# Fitting a helical minibinder to a bacterial cytoskeletal protein

How can a helix grip a surface where short, threonine-rich strands meet loops bearing both greasy and acidic side chains? A binder must cover nonpolar patches without stranding polar groups away from water. This site belongs to a polymer-forming cytoskeletal protein from Acinetobacter baumannii, represented by what may be a single domain.

Target sequence: MIQRFLKLFNRKPSEIKINGKSYHGSNVVIQDDGIFIDGGCVQGLSPKIEVVINGDCDSVDTTSGNVRIEGNVGDISTVSGNVTCGDVTGDIETVTGDVRARVIKGDIETLSGDVTTR

Starting binder sequence: SKKEAMHRRILTAINEYQRALHDKLVKNYPDRVNYDLVDEFERVSEEVEKELAKPGLSEERLKKIAKKEKRMFQIYDEIKEEALN

This is the structural model for those sequences.
Amino acid sequence: MIQRFLKLFNRKPSEIKINGKSYHGSNVVIQDDGIFIDGGCVQGLSPKIEVVINGDCDSVDTTSGNVRIEGNVGDISTVSGNVTCGDVTGDIETVTGDVRARVIKGDIETLSGDVTTR
Amino acid sequence: SKKEAMHRRILTAINEYQRALHDKLVKNYPDRVNYDLVDEFERVSEEVEKELAKPGLSEERLKKIAKKEKRMFQIYDEIKEEALN
Repeated sequence: MIQRFLKLFNRKPSEIKINGKSYHGSNVVIQDDGIFIDGGCVQGLSPKIEVVINGDCDSVDTTSGNVRIEGNVGDISTVSGNVTCGDVTGDIETVTGDVRARVIKGDIETLSGDVTTR
Repeated sequence: SKKEAMHRRILTAINEYQRALHDKLVKNYPDRVNYDLVDEFERVSEEVEKELAKPGLSEERLKKIAKKEKRMFQIYDEIKEEALN
């Protein structure tokens, strides 16, 4: 009973793979000198940044790291990193990075990045 | 405004890369950093900051600034590649 009750109220955060290493969380910030999940630094400086989120997430903020999200995402912000995802339930902001999404429900702000749907 | 948001994001990225270059790469790998590339990075970074500080930024000028910032990122990536690999 208690374990079933906890499953109803504690949705498991999605797996986030960063350069092949697995983490869990809902809000991802990708900077060159640090990667943060839910406000906690999980990686420092690395030669290459490859991020895959296996599930949904609430937000992704990347400067130049590329992100693939297998599920849906809330807000996306990028400078030059490319983001591929399912539905976007929030807003997209990009300077030069491209965003490829399924359905976009929120606002799109882009300077020269392409925001496309599939 | 949208132009103000883009201006802020460009500036924030410059500050992020300045920290990464100096506080991480140069501090931790001083013998492996190509300082000619650091000088070029600093020159491009300063140009981007100066252009951002000018009043009356149009969308066209912001696009040119963003292109120069992308070149700044490319220089940084080369510095990092030589230092870490």

The structures and binding effects described here are inferred by computation, not observed. The 85-residue binder faces the target with helices 1 and 3. Every mutation is in the binder, and each mutant is compared with the parent sequence, meaning the best design up to that point.

## 1. Positions 16 and 17

What happens with asparagine in place of Glu16 and methionine in place of Tyr17? On helix 1, Glu16 hydrogen-bonds to target Thr63 and the Asp32 backbone, while Tyr17 touches both residues and bonds to target Ser64.

The pair is expected to enhance affinity, and this mutant becomes the parent sequence. Asn16 only grazes target Asp32, which gains a backbone hydrogen bond with Met17 and packing from binder Ala20. Removing a carboxylate near an acidic loop may help, though neither mutation is tested alone.

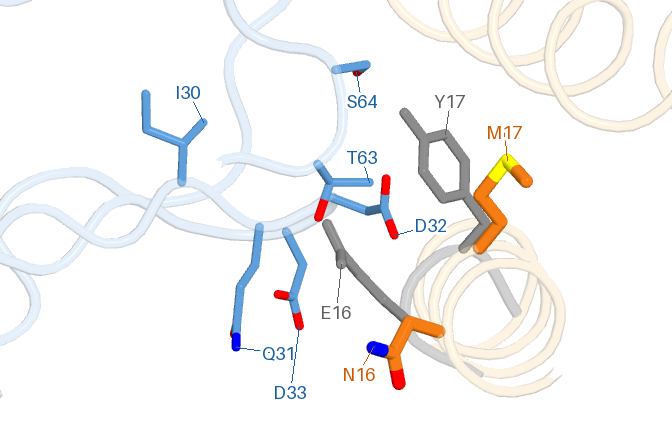
Asn16 and Met17 near target Asp32, Thr63 and Ser64, with old side chains gray, new ones orange and target residues blue. In every panel, a dashed line is a polar contact in that particular model; the text goes by what most predictions agree on, which may be fewer bonds.

## 2. Positions 62 and 80

How does helix 3 respond to tyrosine in place of Leu62 and asparagine in place of Lys80? Leu62 rests on target Leu111; Lys80 lies against target Pro47 and hydrogen-bonds to the Ser46 backbone.

These mutations are expected to reduce affinity sharply. No reliable pose emerges. Asparagine may be too short to reach the loop, or tyrosine too bulky.

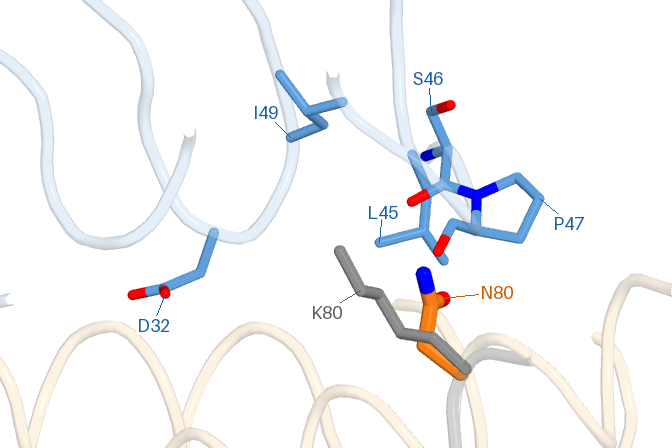
Asparagine in place of Lys80, overlaid on the parent's pose near target Ser46 and Pro47.

## 3. Positions 73 and 80

What about glutamine in place of both Phe73 and Lys80? Phe73, on helix 3, covers target Thr63, Ser64, Val79 and Ser80, while Lys80 holds target Ser46 and Pro47.

This mutant is expected to reduce affinity greatly. Its placement is uncertain, perhaps because a packing ring and a positive charge disappear together.

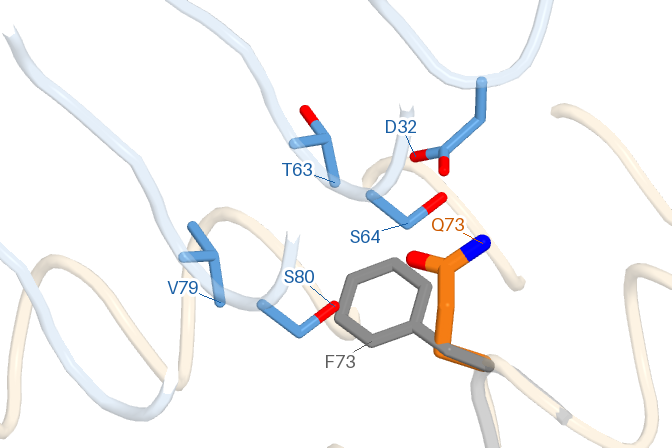
Glutamine in place of Phe73, overlaid on the parent's pose beside target Thr63, Ser64 and Val79.

## 4. Positions 24 and 62

What follows from isoleucine in place of Lys24 and phenylalanine in place of Leu62? In the parent sequence, Lys24 of helix 1 forms a salt bridge with target Asp33, and Leu62 contacts target Leu111.

Together they are expected to reduce affinity substantially. Ile24 meets target Leu45 and Phe62 keeps Leu111, but binder Met17 and Ala20 release target Asp32. Losing the salt bridge may loosen that acidic loop.

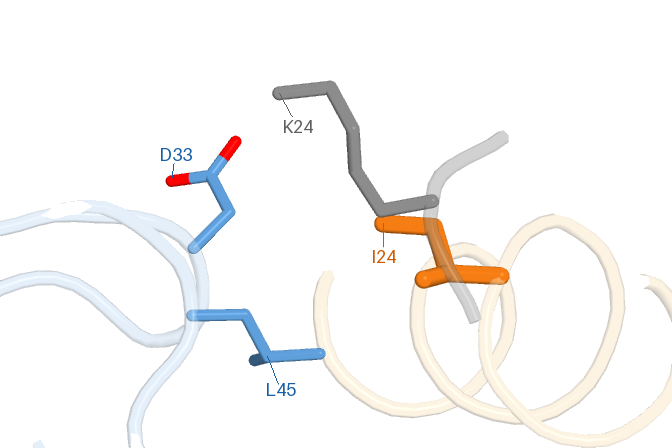
Isoleucine in place of Lys24, with target Asp33 and Leu45.

## 5. Positions 24 and 84

How does the binder fare with arginine in place of Lys24 and tyrosine in place of Leu84? Lys24 pairs with target Asp33; Leu84, ending helix 3, nestles against target Leu45, Ser46 and Pro47.

The combination is expected to reduce affinity severely. The model cannot settle on a pose. Arginine preserves the charge, so the larger tyrosine is a plausible but unproven cause.

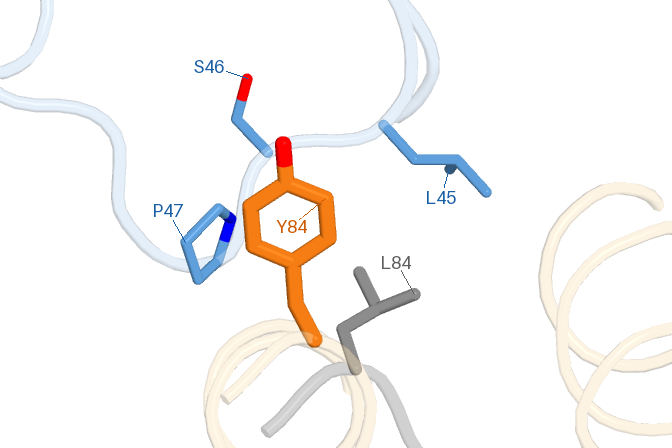
Tyrosine in place of Leu84, with target Leu45, Ser46 and Pro47.

## 6. Position 13

What is the effect of leucine in place of Ala13, whose methyl group on helix 1 touches target Val79?

This mutation alone is expected to reduce affinity drastically. No dependable complex is predicted, suggesting that the helix lies too close here to admit a larger side chain.

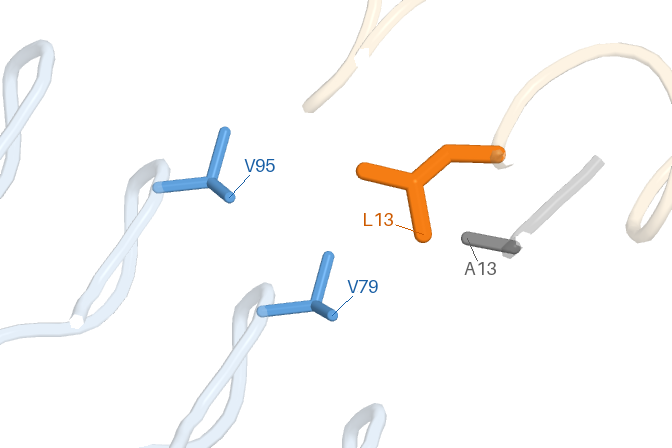
Leucine in place of Ala13, with target Val79 and Val95.

## 7. Position 63

What does valine in place of Lys63 do? This helix 3 lysine leans on target Leu111.

Valine is expected to reduce affinity markedly. It touches target Leu111 and Ser112, but the binder shifts, pulling Ile10 off target Val95 and Ala13 off Val79. A short, branched side chain may pack only at the cost of that displacement.

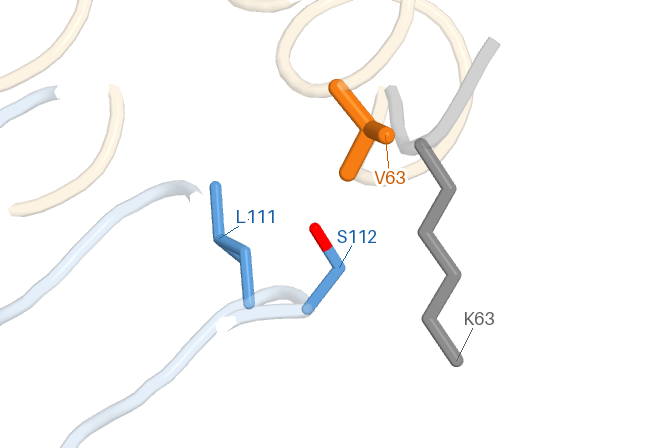
Valine in place of Lys63, with target Leu111 and Ser112.

## 8. Positions 73 and 81

What comes of tyrosine in place of Phe73 and glutamine in place of Glu81? Phe73 spans target Thr63, Ser64, Val79 and Ser80; Glu81, further along helix 3, brushes target Pro47.

The mutant is expected to reduce affinity. Gln81 still skims the proline, while Tyr73 packs against target Asp32 and Ser64, leaving Val79. Binder Met17 and Ala20 lose Asp32, so the added hydroxyl may crowd this spot.

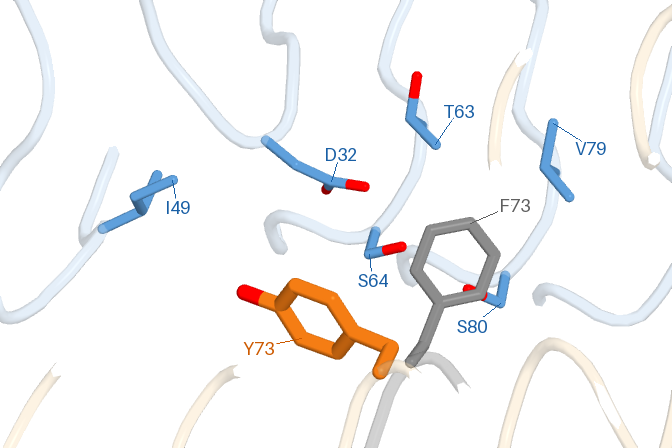
Tyrosine in place of Phe73, with target Asp32, Ser64 and Val79.

## 9. Positions 69 and 84

How do tyrosine in place of Glu69 and threonine in place of Leu84 affect helix 3? Glu69 scarcely reaches target Val79 and Val95, whereas Leu84 lies along target Leu45 through Pro47.

They are expected to reduce affinity considerably. Tyr69 bonds to target Ser64 and covers Val79, apparently displacing binder Phe73, while Thr84 only grazes target Pro47. The new contacts seem a poor trade for the old.

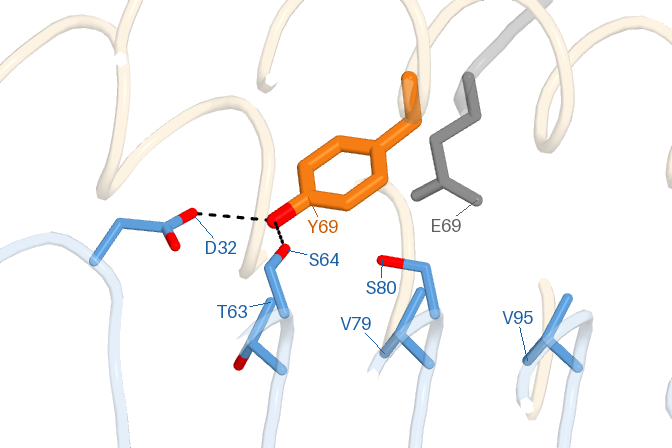
Tyrosine in place of Glu69, with target Ser64 and Val79.

## 10. Positions 6 and 62

What happens with phenylalanine in place of both Met6 and Leu62? Met6, on helix 1, contacts target Val95 and Glu109 through Leu111; Leu62 shares Leu111.

The two rings are expected to reduce affinity. Phe6 adds target Glu93, and Phe62 adds target Thr96 and Ser112, yet binder Ala13 loses target Val79. Extra bulk may prop the helices away from the surface.

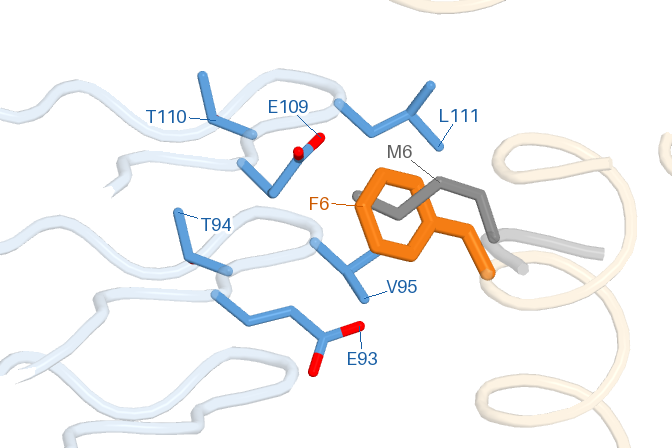
Phenylalanine in place of Met6, with target Glu93, Val95 and Leu111.

## 11. Positions 9 and 84

What about alanine in place of Arg9 and asparagine in place of Leu84? Arg9, on helix 1, forms salt bridges with target Asp61 and Glu93, bonds to Ser77, and lies across Val79 and Val95. Leu84 covers target Leu45 through Pro47.

This pair is expected to reduce affinity steeply. No trustworthy pose remains, probably because anchors at opposite ends of the interface go together.

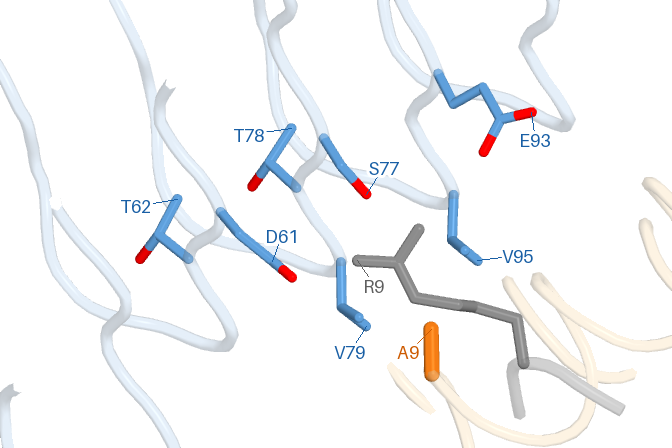
Alanine in place of Arg9, with target Asp61, Ser77 and Glu93.

## 12. Positions 5 and 73

What results from leucine in place of Ala5 and histidine in place of Phe73? Ala5, early in helix 1, has no consistent partner; Phe73 covers target Thr63, Ser64, Val79 and Ser80.

The mutant is expected to enhance affinity and takes over as the parent sequence. Leu5 packs against target Glu93. His73 retains target Thr63 and Ser64 and hydrogen-bonds to Asp32. A compact polar ring may fit where tyrosine is too long and glutamine too flexible, although Leu5 could supply the gain.

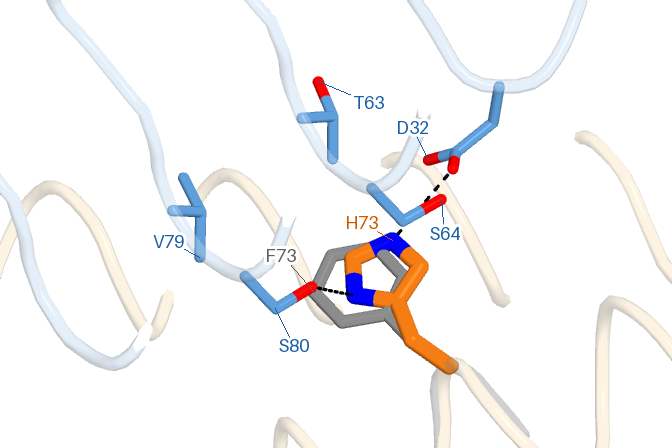
Histidine in place of Phe73, with target Asp32, Thr63 and Ser64.

## 13. Positions 5 and 20

How does helix 1 take histidine in place of Leu5 and asparagine in place of Ala20? Leu5 touches target Glu93, and Ala20 touches target Asp32.

These mutations are expected to reduce affinity. His5 adds a hydrogen bond to target Glu93, but Asn20 packs against target Asp33 instead, and binder Tyr76 loses its bond to the Asp32 backbone. Asparagine may crowd the loop.

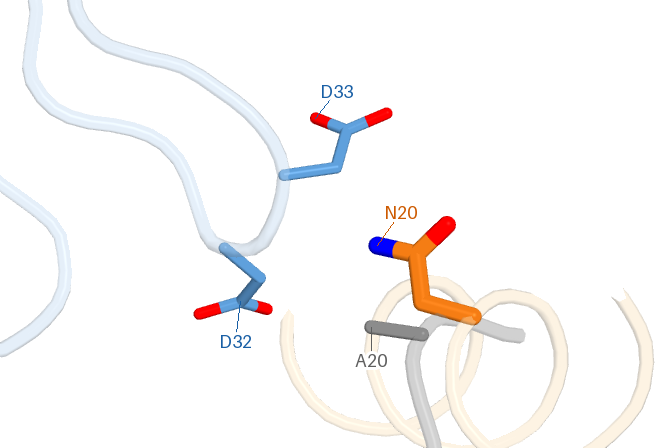
Asparagine in place of Ala20, with target Asp32 and Asp33.

## 14. Position 25

What does lysine in place of Leu25 change? This helix 1 leucine meets target Leu45.

Lysine is expected to reduce affinity strongly. It still touches target Leu45, but binder Met6 loses target Val95 and Ala13 loses Val79. A charge at this greasy contact may unsettle the whole helix.

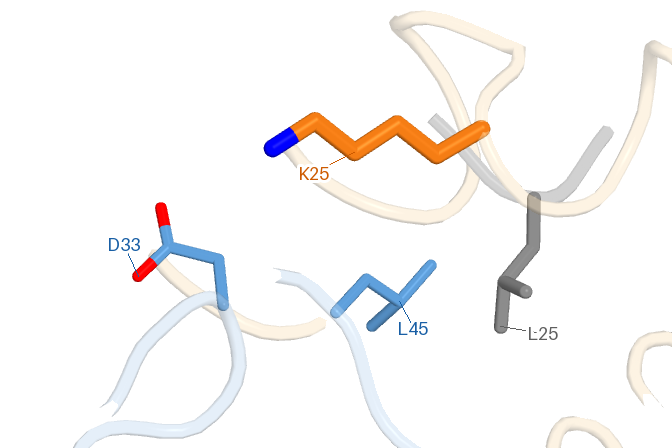
Lysine in place of Leu25, with target Asp33 and Leu45.

## 15. Positions 62 and 69

What follows from phenylalanine in place of Leu62 and aspartate in place of Glu69? Leu62 sits on target Leu111, while Glu69 skims target Val79 and Ser80.

The pair is expected to reduce affinity greatly. Phe62 keeps its partner and Asp69 stays marginal, but binder His73 loses its bond to target Asp32. Every mutant with a ring at position 62 so far falls behind, hinting at a size limit, though each carries another mutation.

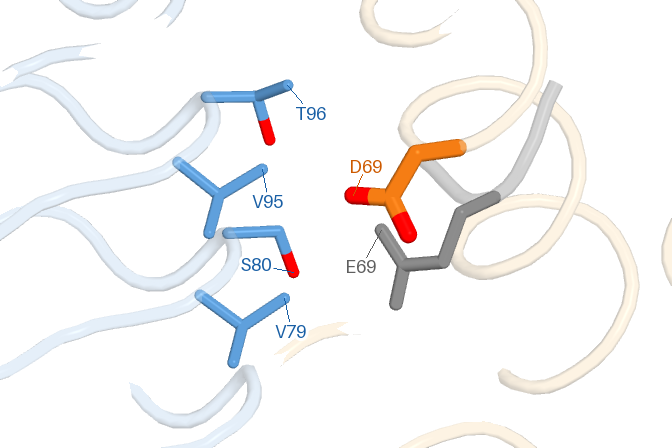
Aspartate in place of Glu69, with target Val79, Val95 and Thr96.

## 16. Positions 66 and 77

What about arginine in place of Ala66 and isoleucine in place of Asp77, both on helix 3? Ala66 lightly touches target Val95, Thr96 and Leu111; Asp77 brushes target Ser64.

This combination is expected to reduce affinity severely. The binder finds no convincing position. Arginine may lack room, or isoleucine may suit its polar surroundings poorly.

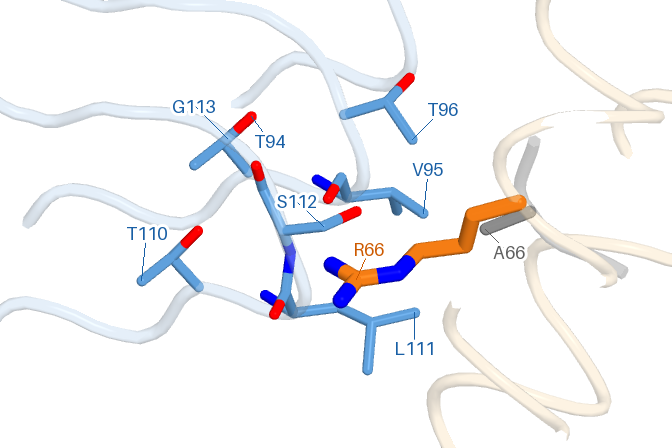
Arginine in place of Ala66, overlaid on the parent's pose near target Val95, Thr96 and Leu111.

## 17. Position 10

How does phenylalanine in place of Ile10 fare? This helix 1 isoleucine presses on target Val95.

The ring is expected to reduce affinity substantially. It reaches target Leu111 as well as Val95, but binder Met6 loses target Thr94 and Val95, and His73 loses its bond to target Asp32. Phenylalanine seems to displace its neighbors.

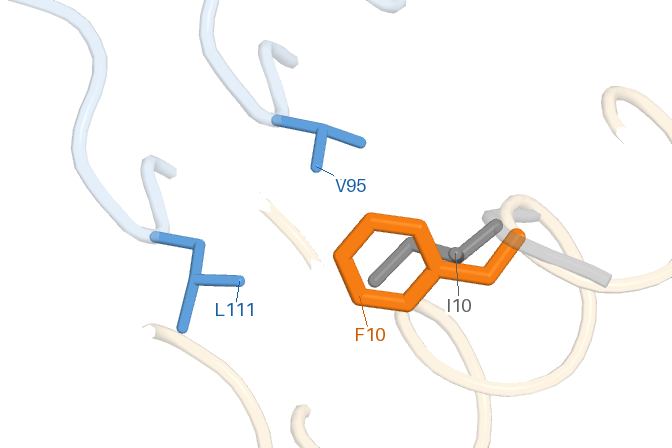
Phenylalanine in place of Ile10, with target Val95 and Leu111.

## 18. Position 64

What is the effect of glutamate in place of Lys64, a helix 3 residue with no lasting target contact?

The charge reversal is expected to enhance affinity, giving a new parent sequence. Glu64 also stays clear of the target; binder Arg9 gains target Val95, while Met6 loses Thr94. These contacts do not explain the result, which might reflect better charge balance within the lysine-rich helix.

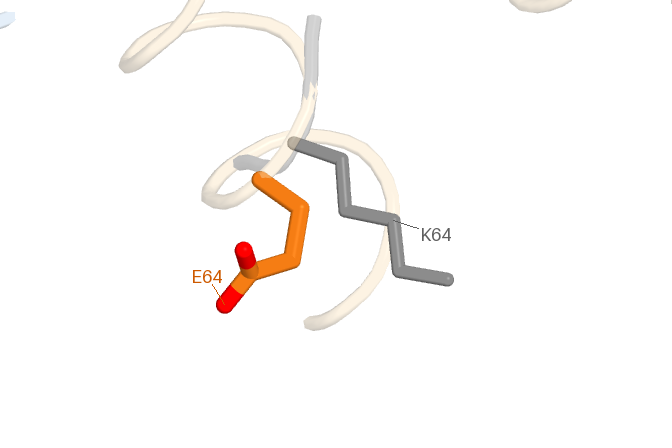
Glutamate in place of Lys64, with no target residue close enough to draw.

## 19. Position 29

What happens with leucine in place of Tyr29, a binder loop residue that just reaches target Leu45?

Leucine is expected to reduce affinity. It makes no persistent target contact, and binder Lys24 loses its salt bridge to target Asp33. Tyrosine may help position the end of helix 1.

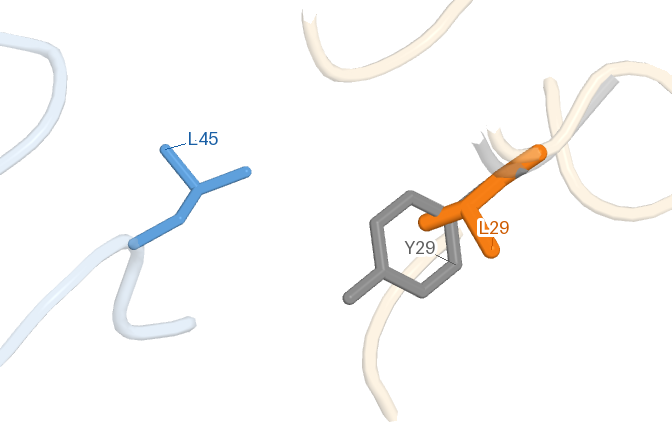
Leucine in place of Tyr29, with target Leu45.

## What the target asks of a binder

The best design is mutant 18, which carries Leu5, Asn16, Met17, Glu64 and His73. Its interface is confidently modelled, and it is expected to enhance affinity greatly over the starting binder.

Final binder sequence: SKKELMHRRILTAINNMQRALHDKLVKNYPDRVNYDLVDEFERVSEEVEKELAKPGLSEERLKEIAKKEKRMHQIYDEIKEEALN

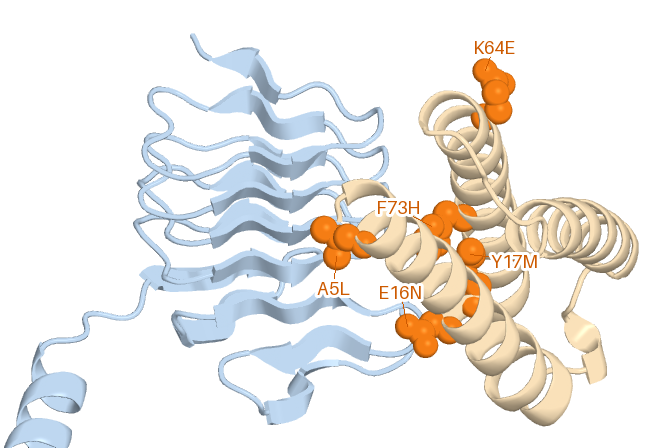
The final complex, with the target pale blue, the binder pale orange and side chains that differ from the start as orange spheres.

The predictions favor closely fitted, nonaromatic packing: binder Met6, Ile10, Leu62 and the long stem of Lys63 over target Val95 and Leu111, little Ala13 against target Val79, and Leu25 and Leu84 along the target's Leu45–Pro47 loop.

Polar partners complete the fit. Binder Arg9 pairs with target Glu93, Lys24 with target Asp33, and Lys80 with the target's Ser46 backbone. Around target Asp32, the favored arrangement has small Ala20, uncharged residues at binder positions 16 and 17, and hydrogen bonds from His73 and Tyr76. Many of these preferences rest on paired mutations and remain tentative.

The predictions argue against extra bulk at binder positions 10 and 13, and probably 62, against lysine at 25, and against valine at 63. They favor keeping the existing fit over adding a contact that dislodges others.